# A nanobody against dodecin, mutation by mutation

The starting design is a 124-residue nanobody (VHH) that sits across a helix, a strand and the connecting loop of dodecin from Clostridia. Every structure and binding effect described here is predicted, and none is measured.

Target sequence: MDIEKHLIITGTSETSWKDAITKTITEASKTIDYISGIKILEQRAKIDGNKISEYFVDLDLTFLIDLNRKDDK

Starting design: QVQLVESGGGLVQAGGSLRLSCAASGFTFLIYDFGWYRQAPGKQRELVAAINFLGSTNYGDSVKGRFTISRGNAKNTVYLQMNSLSVEDTAVYYCARKEMSDDGEFPESEVDYWGQGTQVTVSS

The predicted pose of the binder on its target:
Amino acid sequence: MDIEKHLIITGTSETSWKDAITKTITEASKTIDYISGIKILEQRAKIDGNKISEYFVDLDLTFLIDLNRKDDK
Amino acid sequence: QVQLVESGGGLVQAGGSLRLSCAASGFTFLIYDFGWYRQAPGKQRELVAAINFLGSTNYGDSVKGRFTISRGNAKNTVYLQMNSLSVEDTAVYYCARKEMSDDGEFPESEVDYWGQGTQVTVSS
Repeated sequence: MDIEKHLIITGTSETSWKDAITKTITEASKTIDYISGIKILEQRAKIDGNKISEYFVDLDLTFLIDLNRKDDK
Repeated sequence: QVQLVESGGGLVQAGGSLRLSCAASGFTFLIYDFGWYRQAPGKQRELVAAINFLGSTNYGDSVKGRFTISRGNAKNTVYLQMNSLSVEDTAVYYCARKEMSDDGEFPESEVDYWGQGTQVTVSS
């Protein structure tokens, strides 16, 4: 029986929501080998001086935990 | 080094099925959109199916309901299930990737890497 696990993470960027998404998934993939799905939960922005100063994205990363998984794999 | 390697092509009888695979390596699979294009002799290359990084799909009109694109994110592989094949589906099928977007579009001008192609031949 596989267990589905979710990781809720927030990414940030001074440039764009796309950049926040890209950097966040890239970093998560360095430590999680079994990412099976991605969901964008929310896109947010901090407003400073009538312009966006920071972009935020909340992501739900889905991955499976195999109960028969061997070491470091 | 970026690689997209197609497999699963071949000769099939009309009405039959084939499943194409596109194995990807050398880049972060999860942040890209993928598509299948095809080109028959003497014709322009056309979009068959596309799938974005969130799993949203888009299909060419001539294949809707017969073909299904999917992505195995944990296996770095894109698939094309082709059912109810006809001679008009005979073509070289190419795997393609582009930078992710959330609009579901897969224009040829945005493709930044193509696979080598795999031949699909449908006999009557």

Numbering runs sequentially along each chain, with no antibody scheme. Residues belong to the binder unless marked as the target's.

In CDR1, the first binding loop, L30 rests against target I25, I35 and I38, and I31 against target T22 and I25. In CDR2, F53 meets target I21 and I40, and L54 meets target I38 and I40. In CDR3, E99 forms a salt bridge with target K18, while M100 lies along target K18, I21 and T22. From the framework, N73 touches target S36 and hydrogen-bonds to its backbone, and A74 contacts target Y34.

Each design is made from, and compared with, the parent sequence, meaning the best design so far.

## The CDRs over the helix and strand

T28 grazes target T26 and S29, F53 meets target I21 and I40, and M100 lies along the helix. What is the predicted binding outcome of T28N, F53W and M100E?

A large reduction, with no reliable pose. Tryptophan may crowd the isoleucines, or glutamate may bury a charge beside target I21, but the effects cannot be separated.

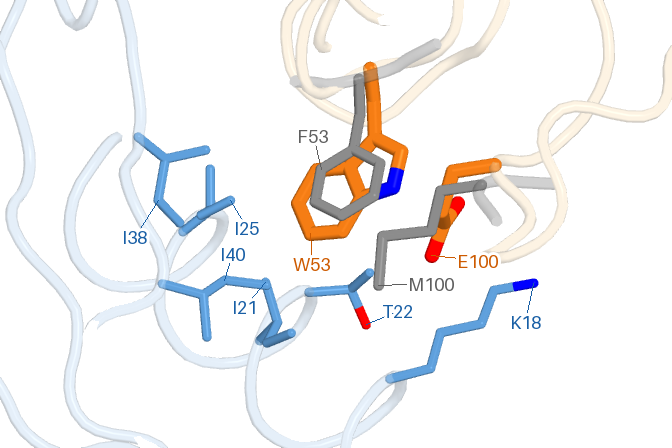
F53W and M100E near target K18, I21 and I40, with old side chains gray, new ones orange and target residues blue. These views use one predicted model apiece and draw its polar contacts as dashes; the discussion ignores those that don't recur across predictions.

L30 touches target I25, I35 and I38, and I31 touches target T22 and I25. Are L30V and I31Y a help, a hindrance or neither for modelled binding?

A major hindrance, leaving the binder's placement uncertain. Valine may fall short of the isoleucines, while tyrosine may be too bulky against the helix.

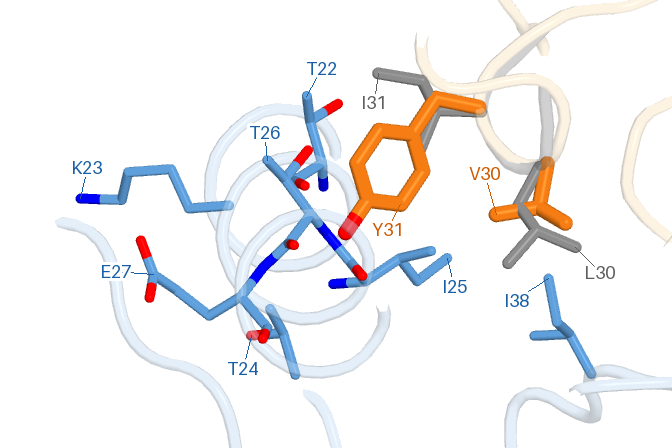
L30V and I31Y, overlaid on the parent pose, near target T22, I25 and I38.

I31 sits on the helix, L54 on target I38 and I40, and E99 pairs with target K18. Is the I31R, L54I, E99Y design a predicted upgrade or downgrade?

A steep downgrade, without a dependable pose. Tyrosine cannot keep the salt bridge, and arginine brings charge toward target I25, either of which could contribute.

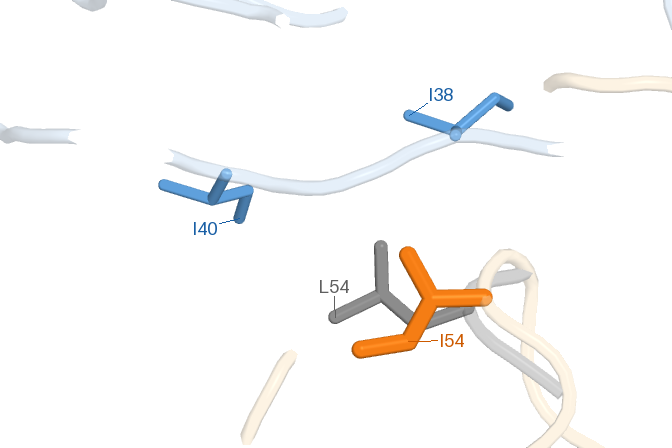
L54I, overlaid on the parent pose, beside target I38 and I40.

F53 and M100 both lean on target I21. If we make F53I and M100E, do we lose predicted affinity?

Yes, it falls sharply, and no convincing complex forms. Removing a ring and adding a charge may strip target I21 of its nonpolar cover.

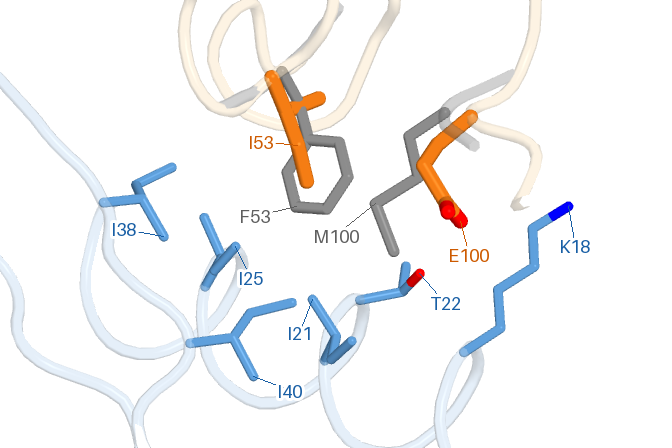
F53I and M100E, overlaid on the parent pose, near target K18, I21 and I40.

L30 and L54 share target I38 on the strand. What do L30I and L54W do to computed affinity?

They reduce it greatly, and the new contacts are unresolved. Isoleucine branches closer to the backbone than leucine, and tryptophan is much larger, so shape may matter as well as hydrophobicity.

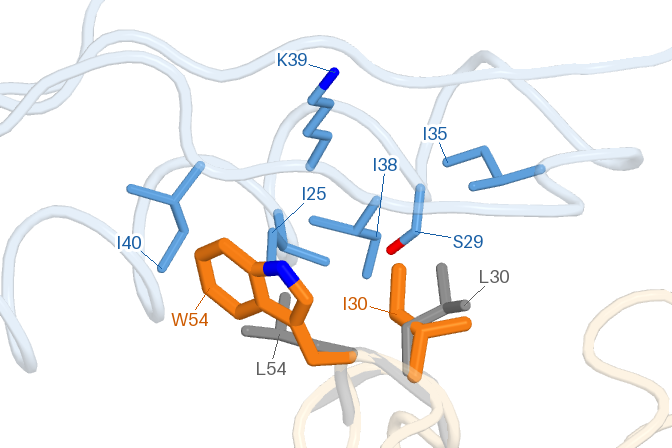
L30I and L54W, overlaid on the parent pose, near target I35, I38 and I40.

L30 nestles among target I25, I35 and I38, while F53 spans target I21 and I40. How does predicted binding respond to L30I and F53S?

It drops heavily, with no trustworthy pose. Small, polar serine probably leaves a gap where the ring sits, though L30I may share the cost.

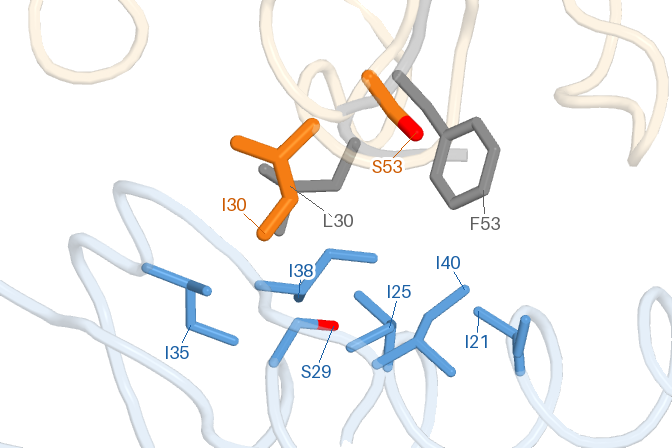
L30I and F53S with target I21, I25, I38 and I40.

L54 touches target I38 and I40, M100 touches target K18, I21 and T22, and E105 has no lasting contact. What is the verdict on L54M, M100L and E105D for modelled binding?

A help, and this becomes the parent sequence. M54 lies against target K39 and I40, L100 against target I21 and T22, and D105 still has no regular partner. F53 gains target I38, and E99 adds close packing to its salt bridge. Flexible methionine may follow the strand better while compact leucine suits the helix, but no mutation can take sole credit.

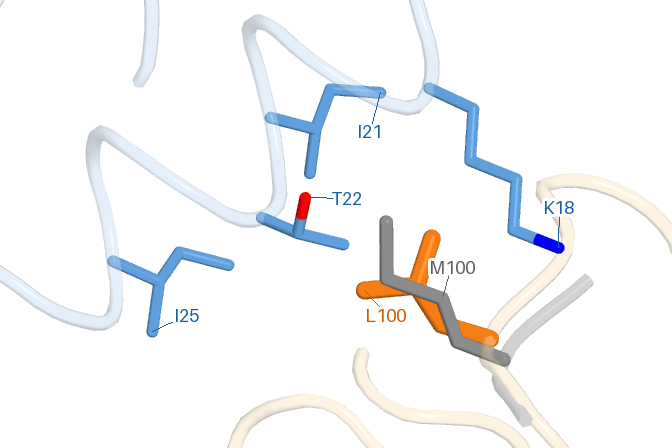
M100L beside target K18, I21, T22 and I25.

## CDR1 and its surroundings

T28 brushes target T26 and S29, and L30 sits in its isoleucine cluster. Is the T28P, L30P design an upgrade or a downgrade for expected binding?

A severe downgrade, with no clear placement. Proline restricts the backbone and lacks an amide hydrogen, so the pair may distort CDR1.

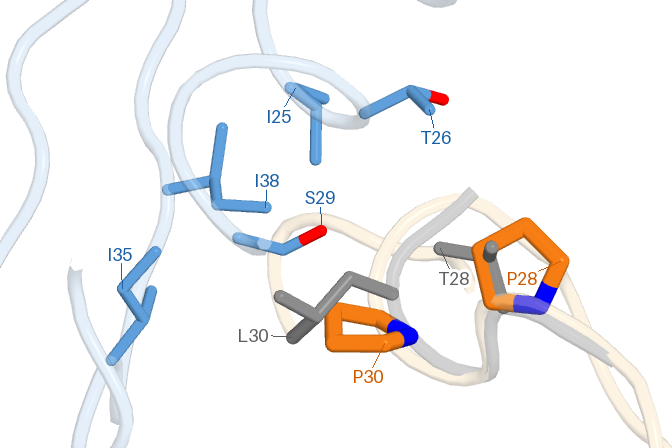
T28P and L30P, overlaid on the parent pose, near target I25, T26 and I35.

L30 and I31 flank target I25, and E99 pairs with target K18. Do L30W, I31L and E99Y cost predicted affinity?

Yes, a great deal, and the pose becomes unreliable. Tryptophan may overfill the space that leucine occupies, while tyrosine gives up the charge pairing.

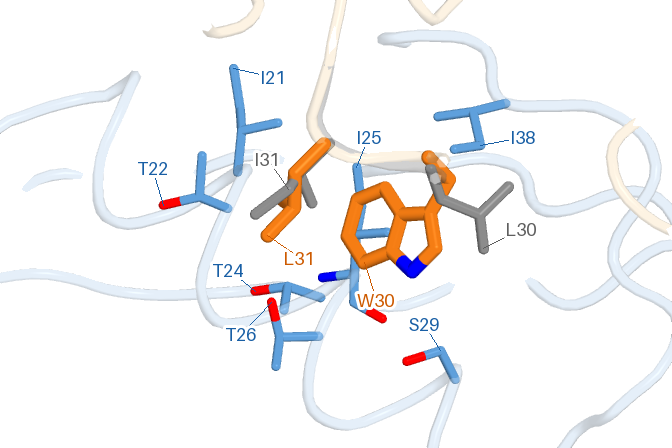
L30W and I31L, overlaid on the parent pose, near target T22, I25 and I38.

T28 skims the helix, L30 meets target I25, I35 and I38, and M54 meets target K39 and I40. What do T28I, L30I and M54L do to computed affinity?

They lower it sharply. All the new side chains are hydrophobic, and without a credible pose there are no contacts to explain the loss.

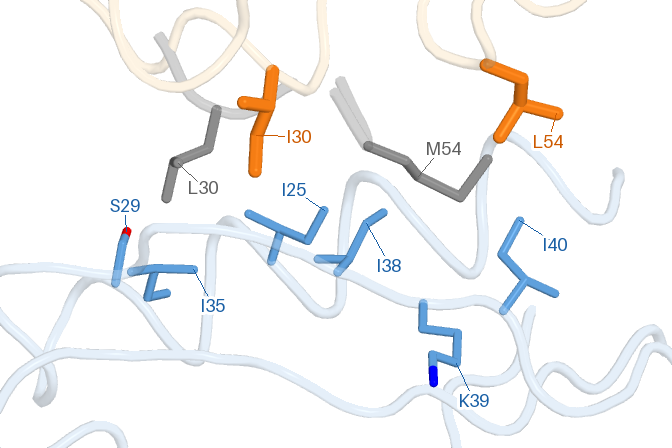
L30I and M54L with target I25, I35, I38, K39 and I40.

## The interface rim and its neighbours

T28 only brushes target T26 and S29, as D102 does target I40 and Q43. What is the predicted outcome of T28I and D102L?

An improvement, and both mutations join the parent sequence. I28 settles against target T26, and L102 against target I21. Some packing is lost: F53 with target I40, L100 with target T22, and E99 with target K18, though that salt bridge remains. Replacing loosely engaged polar groups with hydrocarbon probably buries enough surface to compensate, but each mutation's share is unknown.

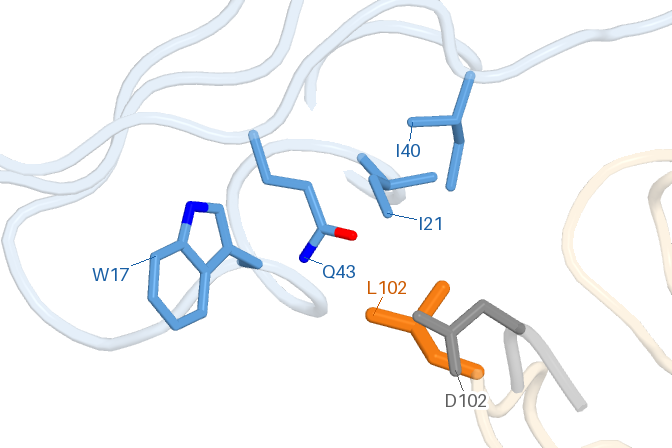
D102L among target W17, I21, I40 and Q43.

I28 now rests on target T26, and L100 and L102 on target I21. Do I28T, L100A and L102Y help or hinder modelled binding?

They hinder it badly, leaving no dependable complex. Threonine and alanine offer less nonpolar surface, and tyrosine may not fit where leucine does.

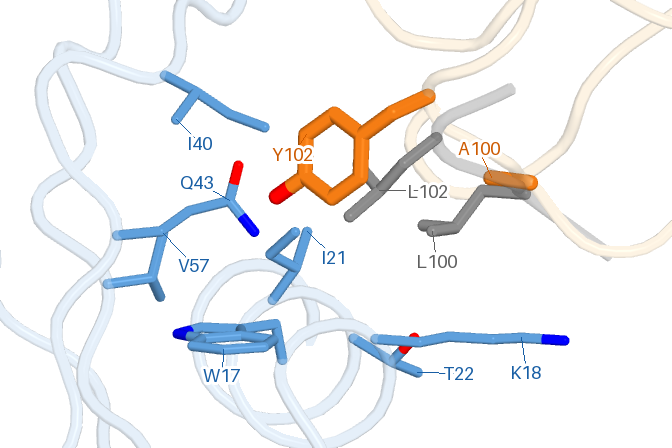
L100A and L102Y, overlaid on the parent pose, near target W17, I21 and Q43.

L30 and I31 both press against target I25. Is the L30F, I31F design a predicted step up or down?

A long step down, with its position unresolved. Adjacent rigid rings may be too large for a surface that accommodates branched aliphatic side chains.

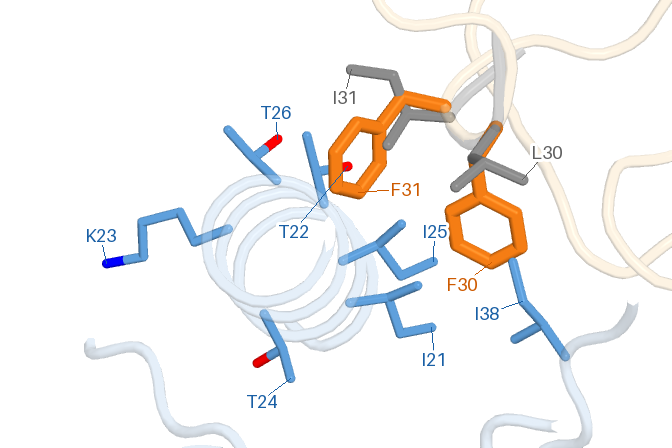
L30F and I31F, overlaid on the parent pose, near target T22, I25 and I38.

F53 now covers target I21, I25 and I38, and L100 touches target I21. If we make F53P and L100F, does expected affinity fall?

Yes, steeply, and no reliable pose emerges. Proline removes the broad aromatic face and may bend CDR2, while F100 may crowd the helix.

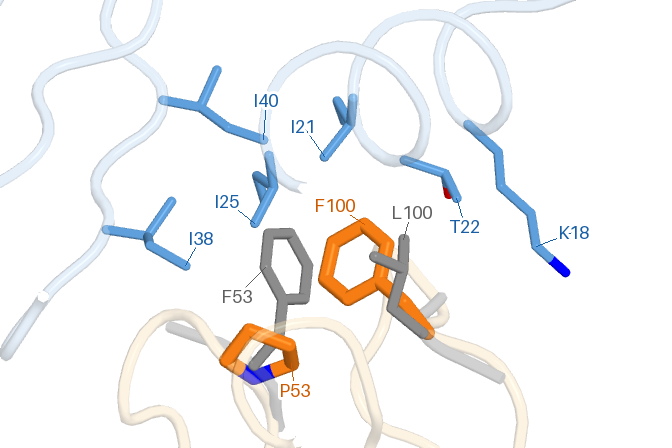
F53P and L100F, overlaid on the parent pose, near target I21, I25 and I38.

M54 now runs along target I38, K39 and I40, while L100 and L102 share target I21. What do M54L, L100M and L102D, all returns to starting residues, do to predicted affinity?

They reduce it greatly, although the binder still docks. L54 misses target K39, M100 touches target K18, I21 and T22, and D102 finds no stable partner. F53 also loses target I25 and I38, and A74 loses target Y34. Methionine's wider reach on the helix apparently cannot offset looser packing elsewhere.

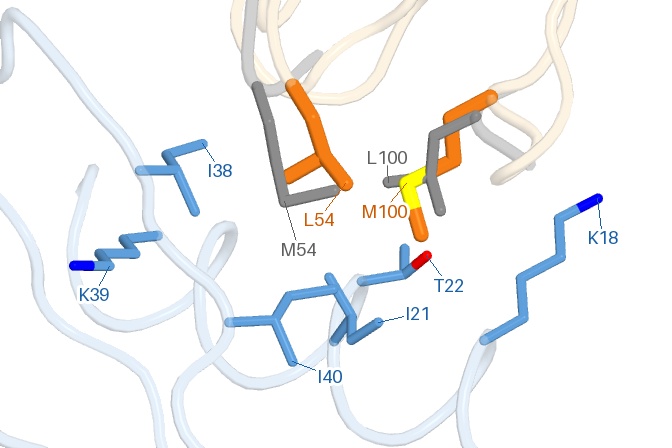
M54L and L100M with target K18, I21, I38, K39 and I40.

## The helix face and adjoining strand

I31 contacts target T22 and I25, and L100 contacts target I21. What is the computed binding outcome of I31M and L100D?

A large reduction, with uncertain placement. Aspartate beside target I21 would have to shed water, a plausible penalty, though I31M may also contribute.

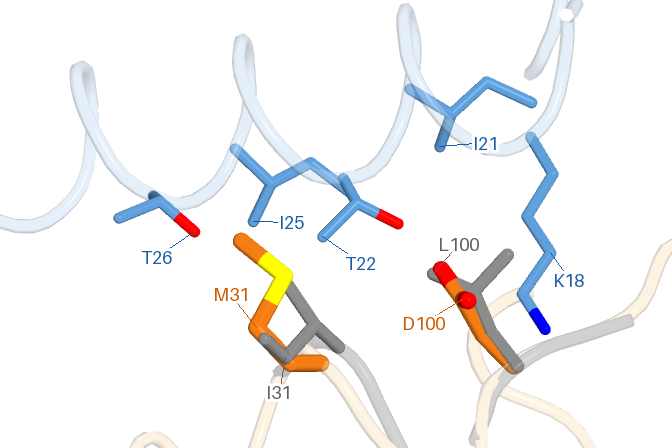
I31M and L100D, overlaid on the parent pose, near target I21, T22 and I25.

I28 lies on target T26, and I31 on target T22 and I25. Are I28L and I31F a predicted help, a hindrance or neither?

A serious hindrance, and the pose cannot be trusted. As in the other designs with a ring at position 31, crowding against the helix is a possible cause.

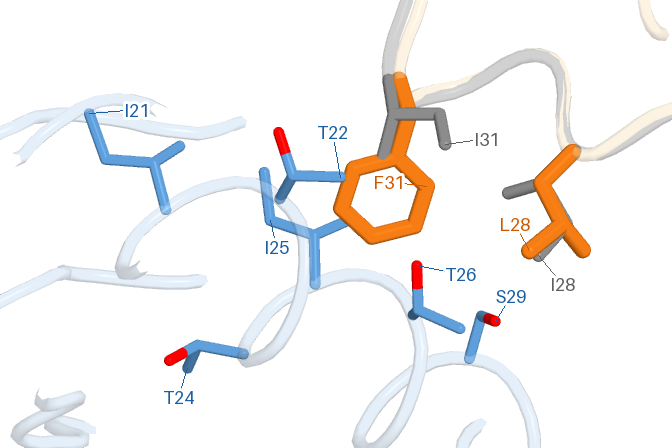
I28L and I31F, overlaid on the parent pose, near target T22, I25 and T26.

I28 touches target T26, and L30 reaches target I25, I35 and I38. For modelled binding, is the I28L, L30I design an upgrade or a downgrade?

A downgrade, though a milder one. L28 keeps target T26 and adds target S29, but I30 reaches only target I25 and I35. I31 loses target T22, and F53 loses target I25. Every design containing L30I fares worse than its parent, suggesting that leucine's shape matters for reaching the strand.

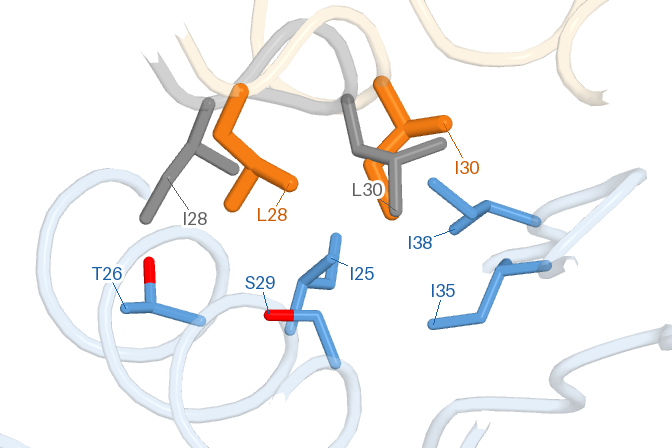
I28L and L30I with target I25, T26, S29, I35 and I38.

M54 spans target I38, K39 and I40, and L100 sits on target I21. If we make M54L and L100I, do we lose predicted affinity?

Yes, it falls. L54 keeps target I38 and I40 but loses target K39, while I100 touches target K18 and I21. Methionine's length may let it reach the lysine, although altered branching at position 100 could also matter.

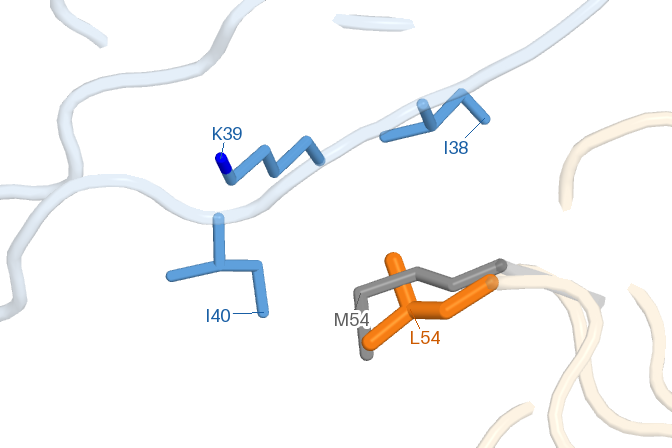
M54L beside target I38, K39 and I40.

## The whole interface

The best design carries T28I, L54M, M100L, D102L and E105D. It is predicted to bind far better than the starting design, with moderate confidence in the modelled interface.

Final design: QVQLVESGGGLVQAGGSLRLSCAASGFIFLIYDFGWYRQAPGKQRELVAAINFMGSTNYGDSVKGRFTISRGNAKNTVYLQMNSLSVEDTAVYYCARKELSLDGDFPESEVDYWGQGTQVTVSS

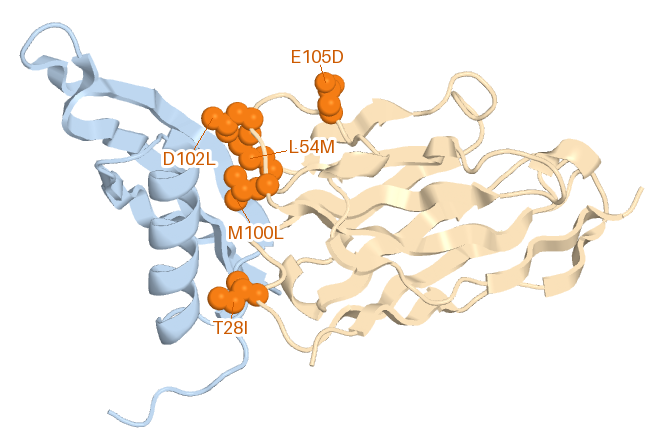
The final complex, with the target pale blue, the binder pale orange and side chains that differ from the start as orange spheres.

The predictions favor a closely fitted hydrophobic cover over target I21, I25, I35, I38 and I40. Because every design changes several residues, preferences at single positions remain inferences.

At the centre, they favor leucine at binder position 30, isoleucine at 31 and phenylalanine at 53, together bridging helix and strand. Long, flexible methionine suits position 54 along target I38 to I40. Around these, medium-sized aliphatic side chains do best: isoleucine at 28 against target T26, and leucines at 100 and 102 against target I21. The favored pose keeps the salt bridge from E99 to target K18, along with the framework contacts of N73 and A74, whose importance is untested. D105 has no evident interface role.

The predictions argue against charged residues at 31 or 100, aromatic rings at 30 or 31, proline in the contacting parts of CDR1 and CDR2, and giving up the acid at 99. Even an exchange of leucine for isoleucine deserves caution, since this surface appears to select for shape as well as hydrophobicity.